# Predicted effects of residue replacements in a minibinder against a conserved domain protein

The target is a conserved domain protein from Acidobacteriaceae.

Target sequence: MAIRLMEAWALLLYFDCLMRFGNFEKLYAAVRSCPRRQSSHADLDALCRAMDLACVFYFKRVLCLQRSAATAVMFRRQGYAADLVIGVQLLPFYSHAWVECNGRVVNDRPYVRDKFQVLERC

Starting minibinder sequence: GISEIERRLGARAVELMPENLSEAEFRESVARARRILRERDLDIPPELTRVMLDALEDVLERGSVRFPN

Here is the predicted structure of the unmutated complex.
């Protein structure tokens, strides 16, 4: 799935640049404005594997917000109803991001839903 | 400054405060998180936790949110 790998890697770079040269608001807006496409439904597991592999080949550490924004966009481009989810743990305070599709966590361990309280869905 | 979405998210975080936690305890938890972040991570681009702490601290400083307790 070389095309999916290249797409995943390019999306990681795009959101990396948005955070580095922009801010959270620009990242949020980019994800919020990305529509679910009508047509193509590449296999969900293949998309997940492509993103995982792209993270391995990325030239620096991939952050959870970057990965999750890229994943949500990649899934929507393939016709999936994917949400970027931002959660918090209050004691001690930590924030984490992941992607949900069809009520399921798709790019992280299932227990993130239990550990973090959902703050926002984009 | 912080954006409107960031301010909204900070306010939501306060709304999620456990009912048995006082305002003072919550503010201390936020302050401790900021101290840990400063001590560990000066060379890495802003992470989500830093973004959310900035938002939460702004909301707490303005005093415009209601605490559930």

Every structure and every outcome below is computed; none comes from a measurement of binding.

## 1. Ile5Val + Arg12Asn + Ala13Val + Leu48Phe

This mutant carries three replacements in helix 1 and one, Leu48Phe, in helix 3. Its predicted binding is much weaker than that of the starting design, which stays the incumbent. In the incumbent, Leu48 sits among target residues Leu65, Ile86, Ser95, His96 and Ala97; Phe48 loses Ala97 and reaches Phe24. Val5 no longer meets target Glu25, and Asn12 only brushes Leu119 and Glu120, where the Arg12 side chain hydrogen-bonds to the backbone of Leu119. Val13 adds Val88 to the existing Leu119 contact. Elsewhere, Arg8 loses its hydrogen bond to Tyr28. The shorter, uncharged Asn12 probably contributes to the drop, but the four effects cannot be separated.

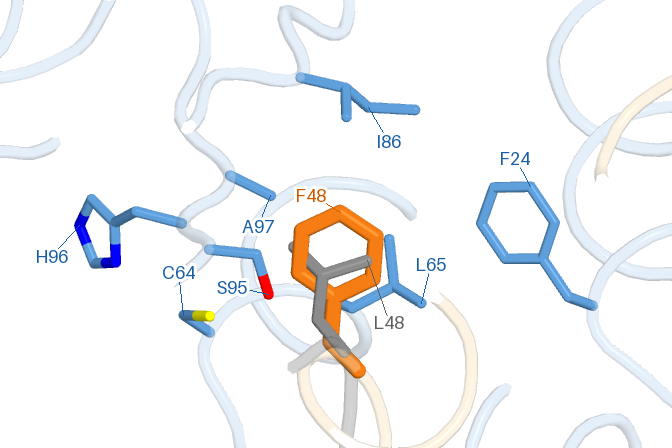
Leu48Phe, with the old side chain in gray, the new one in orange and target residues Phe24, Cys64, Leu65, Ile86, Ser95, His96 and Ala97 in blue. Here and below, any dashes link polar atoms that lie close in one sampled model; the text counts only contacts that most of the models share.

## 2. Leu16His + Ser29Val + Pro45Trp + Leu56Tyr

With one replacement in each helix and Pro45Trp in a loop, this mutant ranks far lower than the incumbent, which is kept. Trp45 gains contact with target Phe24 and Leu65, whereas Pro45 only grazes Leu63. The binder shifts on the target, however: Leu48 loses His96 and Ala97, and Val51 loses Phe24. Val29 touches Leu90 but cannot replace the side-chain hydrogen bond that Ser29 makes to that residue's backbone. His16 keeps Gln117, and Tyr56 adds Leu90 to Phe93. A likely reason for the result is that the bulky tryptophan displaces better-fitting neighbors, though no single replacement is isolated here.

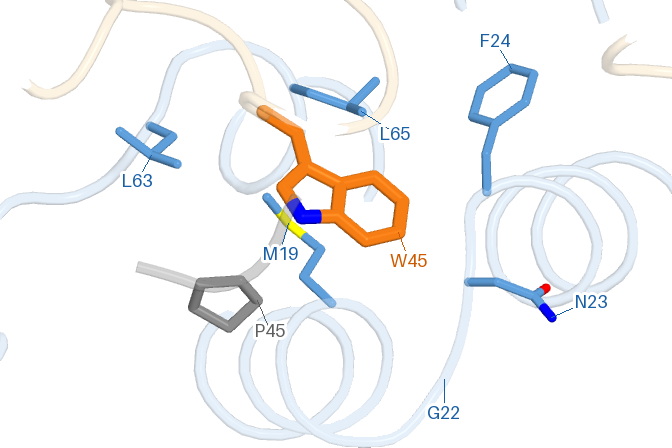
Pro45Trp, with the old binder laid onto the new pose and target residues Met19, Gly22, Asn23, Phe24, Leu63 and Leu65 shown.

## 3. Ile44Glu

Replacing loop residue Ile44 with glutamate leaves predicted binding about the same, and the starting design remains the incumbent. Ile44 merely skims target Arg61, and Glu44 has no lasting contact with the target at all. Opposite charges could in principle attract here, but the model shows no salt bridge to Arg61. The simplest inference is that this position lies at the margin of the interface, where a change of polarity costs little.

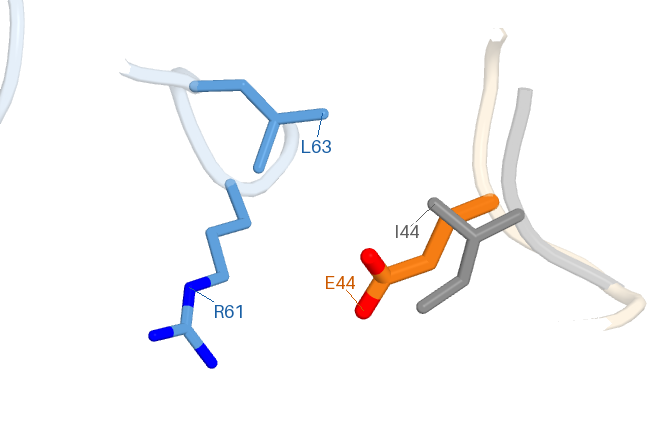
Ile44Glu in close-up, with target residues Arg61 and Leu63.

## 4. Leu9Glu

A single replacement in helix 1, Leu9Glu, is expected to reduce affinity greatly, so the incumbent is unchanged. Leu9 lies against target Phe24, Leu119 and Glu120. With glutamate in its place, the model finds no dependable placement for the binder, so new contacts cannot be read. The inferred problem is charge: Glu9 would put a negative group beside Phe24 and the like-charged Glu120.

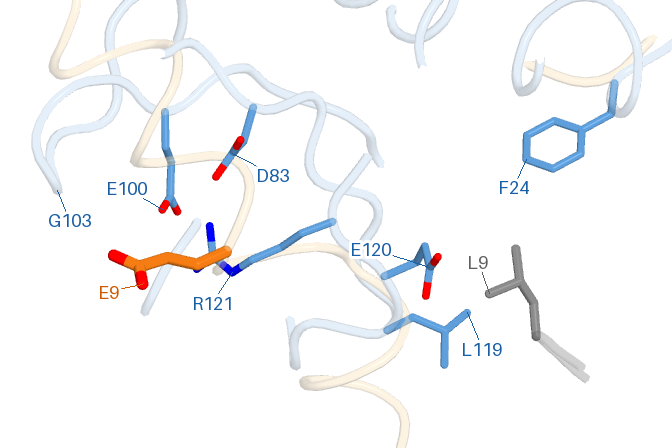
Leu9Glu, with the variant laid onto the earlier design's pose and target residues Phe24, Asp83, Glu100, Gly103, Leu119, Glu120 and Arg121 shown.

## 5. Glu6Asn + Leu16Ile + Arg32Leu + Met52Gln

This mutant, altered at two positions in helix 1 and one each in helices 2 and 3, is much less likely to bind, by the model. The incumbent stands. Before the change, Met52 contacts target Phe93, Ser95 and Leu119, Glu6 lies against Phe24, Leu16 meets Gln117, and Arg32 just reaches Pro92. Afterward, the predicted pose is unreliable. Exchanging methionine for polar glutamine beside Phe93 and Leu119 may be costly, but the other three replacements could also contribute.

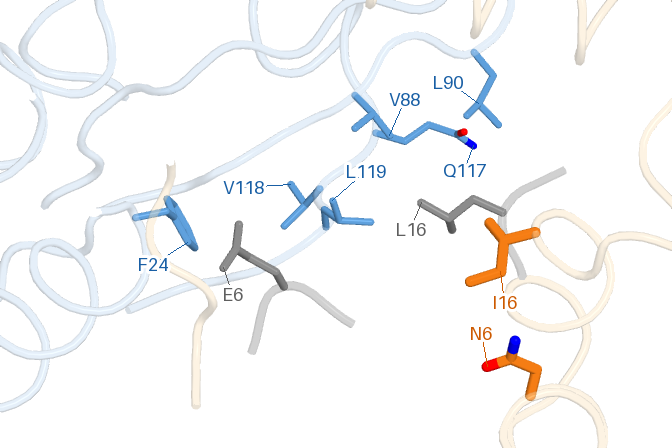
Leu16Ile and Glu6Asn, with the variant laid onto the earlier design's pose and target residues Phe24, Val88, Leu90, Gln117, Val118 and Leu119 shown.

## 6. Ile5Trp + Ala13Gln + Leu16Ser + Val51Met

Three helix 1 replacements and Val51Met in helix 3 give far weaker predicted binding, and the incumbent is retained. Ile5 and Val51 both contact target Phe24 in the incumbent, Ala13 rests on Leu119, and Leu16 meets Gln117. No trustworthy arrangement emerges for the mutant. Large size changes at positions 5 and 13, together with the loss of a nonpolar side chain at 16, offer a plausible explanation, but their shares are unknown.

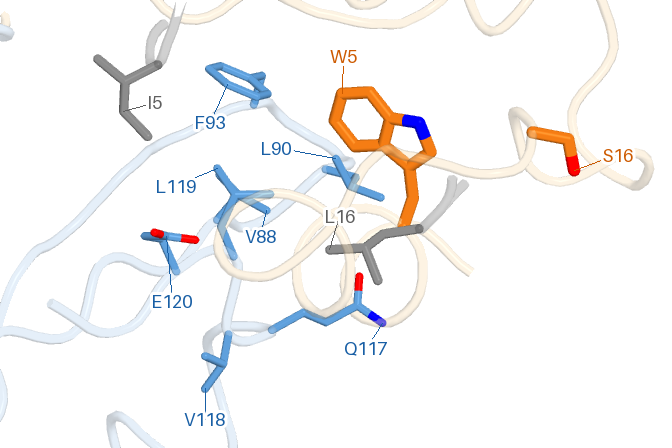
Ile5Trp and Leu16Ser, with the variant laid onto the earlier design's pose and target residues Val88, Leu90, Phe93, Gln117, Val118, Leu119 and Glu120 shown.

## 7. Ala13Leu

On its own, the helix 1 replacement Ala13Leu ranks far below the incumbent, which is not displaced. The contacts alone do not predict this. Leu13 keeps Ala13's contact with target Leu119 and adds Val88; Leu16 also reaches Leu119, and Thr49 gains hydrogen bonds to Ser95. Since leucine is still nonpolar, its extra size is the likelier difficulty, perhaps through strain that a contact list does not reveal.

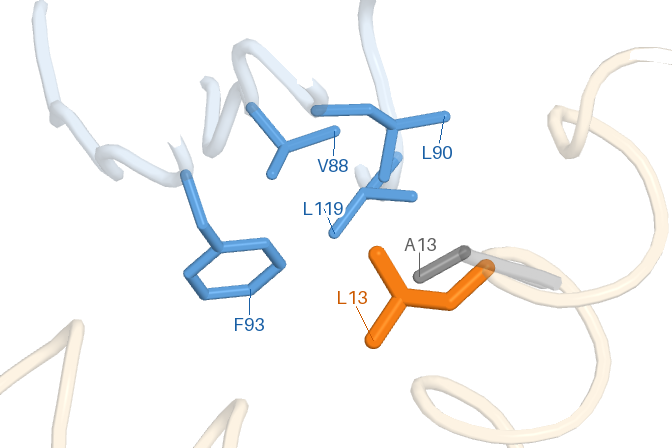
Ala13Leu in close-up, with target residues Val88, Leu90, Phe93 and Leu119.

## 8. Ile5Asp + Met17Glu + Leu21Val + Met52Phe

Here two residues in helix 1, one in a loop and one in helix 3 are replaced together, and predicted binding falls steeply. The incumbent carries on. Ile5 normally contacts target Phe24, Glu25 and Tyr28; Leu21 covers Leu91; Met17 just touches Leu90; and Met52 meets Phe93, Ser95 and Leu119. The mutant has no well-defined pose. Asp5 would bring a negative charge close to target Glu25, a reasonable suspect, although Met52Phe and the others remain possible causes.

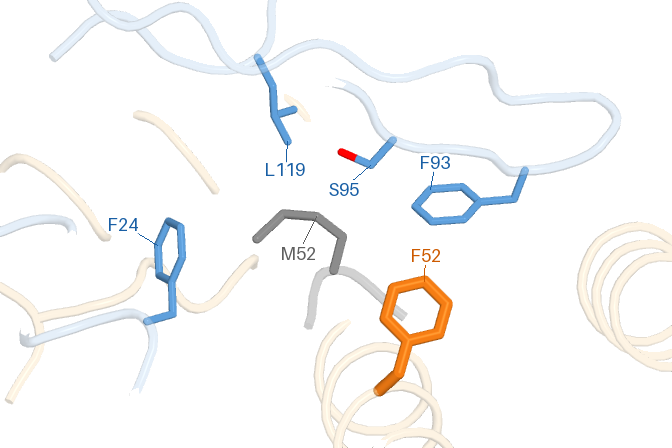
Met52Phe, with the variant laid onto the earlier design's pose and target residues Phe24, Phe93, Ser95 and Leu119 shown.

## 9. Arg12His + Ala13Val + Ala33Val + Leu48Asn

This combination spans all three helices and is expected to reduce affinity by a large margin, leaving the incumbent as it was. Leu48Asn puts a polar amide where leucine contacts target Leu65, Ile86 and Ala97, alongside Ser95 and His96. The other positions also matter to the incumbent's contacts: Arg12 and Ala13 at Leu119, and Ala33 at Phe93. The model cannot place the mutant with confidence. Lost nonpolar character at position 48 is one likely contributor among four.

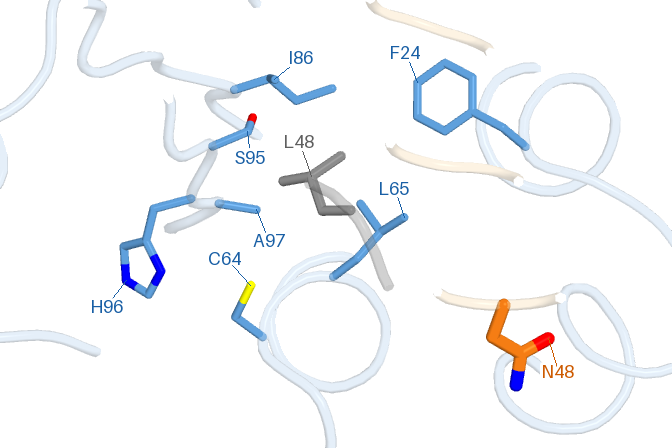
Leu48Asn, with the variant laid onto the earlier design's pose and target residues Phe24, Cys64, Leu65, Ile86, Ser95, His96 and Ala97 shown.

## 10. Leu9Asn

Leu9Asn, a lone replacement in helix 1, ranks much lower than the incumbent and is not carried forward. As with Leu9Glu, the contacts with target Phe24, Leu119 and Glu120 give way to an uncertain pose. Asparagine has no charge, so repulsion cannot be the whole story at this position; polarity next to Phe24 and Leu119 is the reason that fits both mutants.

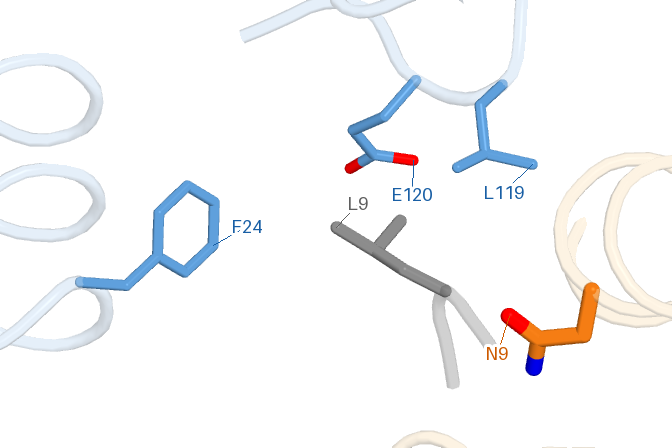
Leu9Asn, with the variant laid onto the earlier design's pose and target residues Phe24, Leu119 and Glu120 shown.

## 11. Met52Asn

By the model, the helix 3 replacement Met52Asn makes binding far less likely, and the starting design is still the incumbent. Met52 bridges target Phe93, Ser95 and Leu119, and no reliable pose survives its exchange. Asparagine is shorter and more polar than methionine, so it probably covers Phe93 and Leu119 poorly.

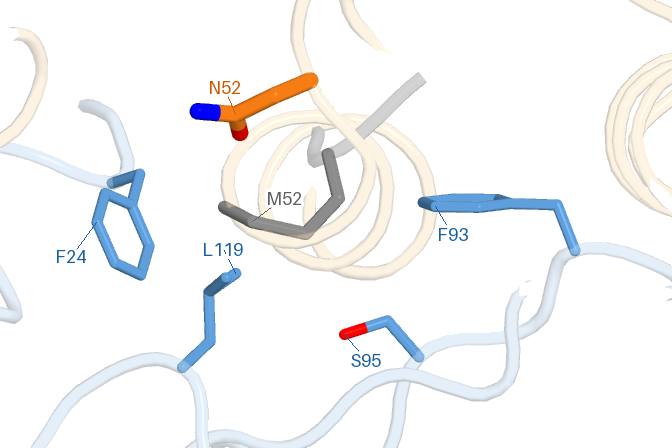
Met52Asn, with the variant laid onto the earlier design's pose and target residues Phe24, Phe93, Ser95 and Leu119 shown.

## 12. Thr49Gln

Predicted binding is stronger with Thr49Gln in helix 3, and this mutant becomes the incumbent. Thr49 touches target Phe93, and its side chain hydrogen-bonds to the backbone of Ser95. Gln49 keeps both interactions and adds a side-chain hydrogen bond to the backbone of Phe93, plus further hydrogen bonding with Ser95, including one from its own backbone. Leu16 now reaches Leu119, and Ser29 bonds to the Phe93 backbone. The longer, polar side chain plausibly suits this exposed stretch of backbone.

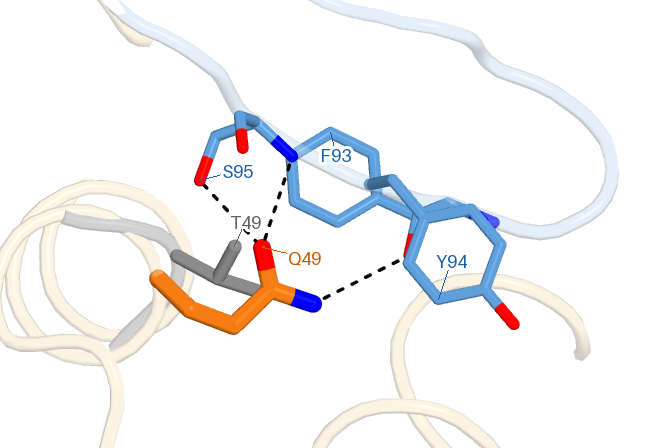
Thr49Gln in close-up, with target residues Phe93, Tyr94 and Ser95.

## 13. Ala13Phe

Built on the Gln49 design, Ala13Phe in helix 1 gives much weaker predicted binding, and the incumbent holds. Phe13 contacts target Val88, Leu90, Phe93 and Leu119, far more than Ala13 does. Ile44 and Pro45 also gain contacts, with Tyr94 and Leu63 respectively, but Arg12 loses its salt bridge with Glu120. As with leucine here, excess bulk is the probable fault: more contacts do not mean a better fit.

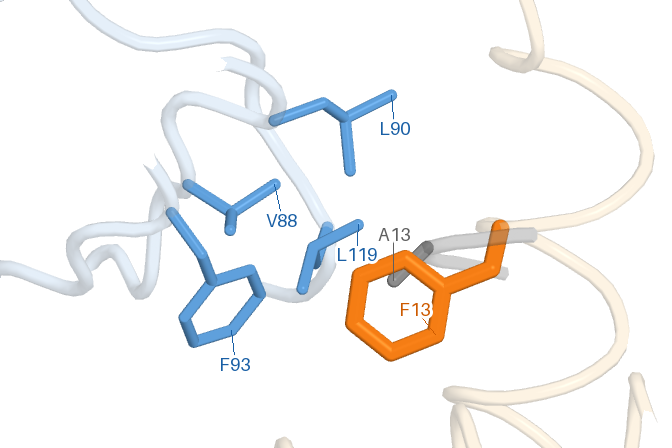
Ala13Phe in close-up, with target residues Val88, Leu90, Phe93 and Leu119.

## 14. Arg8Gly + Leu16Tyr + Leu21Val + Ala33Leu

Replaced at two sites in helix 1, one in a loop and one in helix 2, this mutant ranks far beneath the incumbent, which is kept. Arg8Gly removes the side chain that hydrogen-bonds to target Tyr28 and forms a salt bridge with Glu120. Leu16 had been touching Gln117 and Leu119, Leu21 Leu91, and Ala33 Phe93. The mutant's pose is not dependable. Losing the positive charge near Glu120 is a credible cause, but not an isolated one.

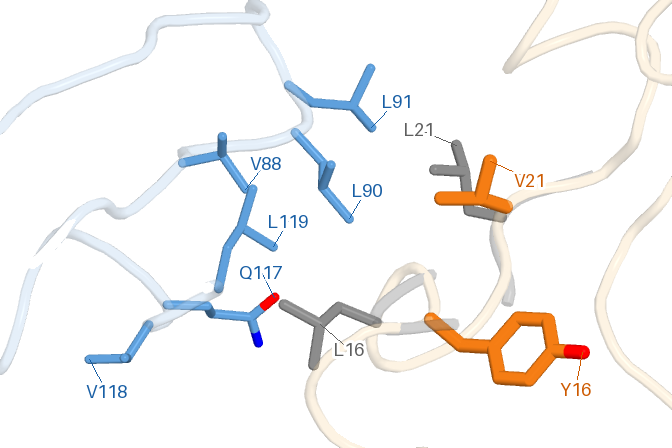
Leu16Tyr and Leu21Val, with the variant laid onto the earlier design's pose and target residues Val88, Leu90, Leu91, Gln117, Val118 and Leu119 shown.

## 15. Glu6Gly + Leu9Ile + Leu16Ile + Leu48Val

These four replacements, three in helix 1 and one in helix 3, are together expected to lower affinity sharply; the incumbent stays. Val48 touches target Phe24 and Leu65 but loses Ser95, His96 and Ala97. Ile9 retains only Leu119, and Gly6 no longer makes steady contact. Ile16 exchanges Leu119 for Leu90, while Arg12 gives up its salt bridge with Glu120. The smaller valine probably fills its site less well, though the group's effect cannot be divided.

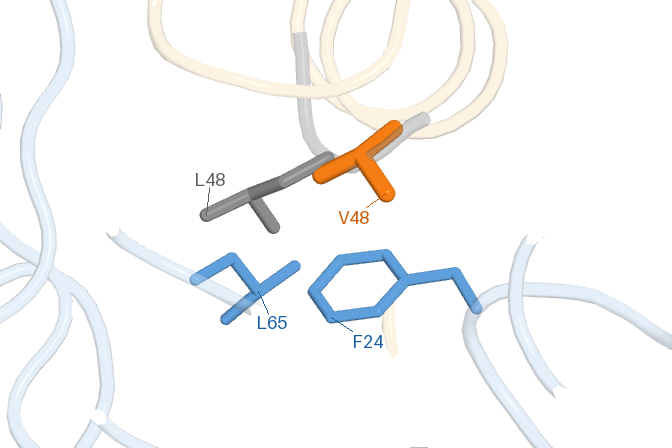
Leu48Val, with the old binder laid onto the new pose and target residues Phe24 and Leu65 shown.

## 16. Pro18Ala + Leu42Gly + Ile44Glu + Glu61Ala

Predicted binding improves with this set, which spans helix 1, a loop and helix 3, and the mutant becomes the incumbent. None of the replaced residues is central to the interface: Pro18 grazes target Leu90, Ile44 touches Leu63, and Leu42 and Glu61 make no steady contact. Glu44 lies loosely near Lys60 and Leu63. Around them, Leu16 and Asn20 gain Leu90 and Met17 gains Phe93, while Leu9, Ala13 and Leu16 lose Leu119. A slight resettling of helix 1 may help, but the contacts do not settle which replacement matters.

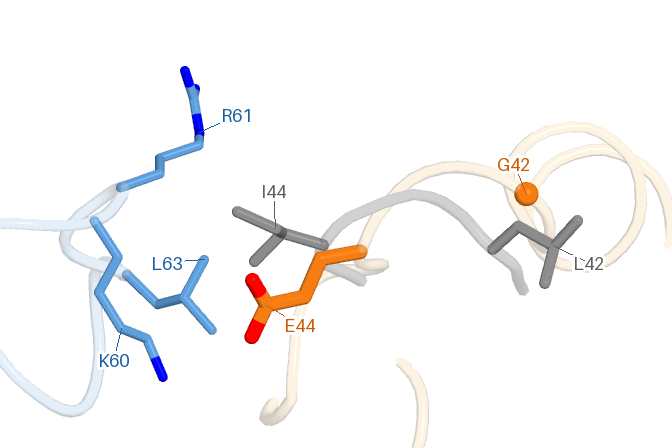
Ile44Glu and Leu42Gly in close-up, with target residues Lys60, Arg61 and Leu63.

## Final design

The last mutant is the overall best, with predicted binding far stronger than the starting design's. It combines Thr49Gln with Pro18Ala, Leu42Gly, Ile44Glu and Glu61Ala.

Final minibinder sequence: GISEIERRLGARAVELMAENLSEAEFRESVARARRILRERDGDEPPELQRVMLDALEDVLARGSVRFPN

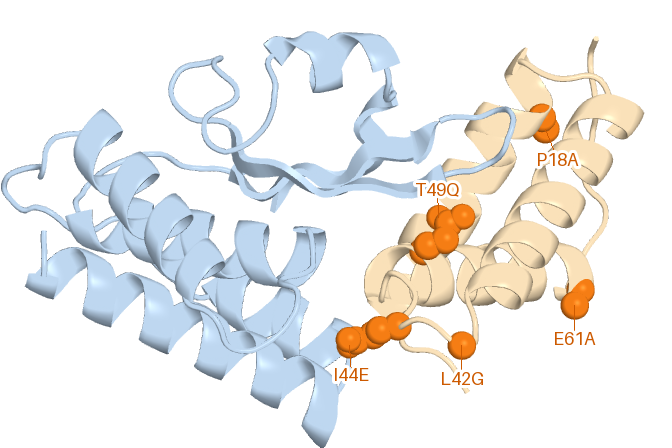
The whole final complex, with the target in pale blue, the binder in pale orange and the side chains that differ from the start as orange spheres.

## What this target wants from a binder

The predictions favor a mostly nonpolar binder face built around target Phe24 and Phe93. Leu9 serves the Phe24 side, and both polar single replacements there fare badly. Met52 serves the Phe93 side; asparagine fails there alone, while glutamine and phenylalanine fail only in combinations. Leu48 fills the site around Leu65, Ile86 and Ala97, and leucine looks preferable to phenylalanine, asparagine or valine, though each was tested alongside other changes.

Position 13 favors a small side chain. Leucine and phenylalanine each rank far lower alone despite adding contacts, so extra bulk is best avoided there. Position 49 favors a long side chain able to hydrogen-bond with the Phe93 and Ser95 backbone, as glutamine does.

Arg8 and Arg12 offer positive charge to target Glu120. Keeping them seems prudent, but neither was tested alone. The same caution applies to Ile5 and Leu16, whose replacements all came in losing groups. At the margin, position 44 tolerates glutamate, and the final set of peripheral changes helps as a group without showing which member is responsible.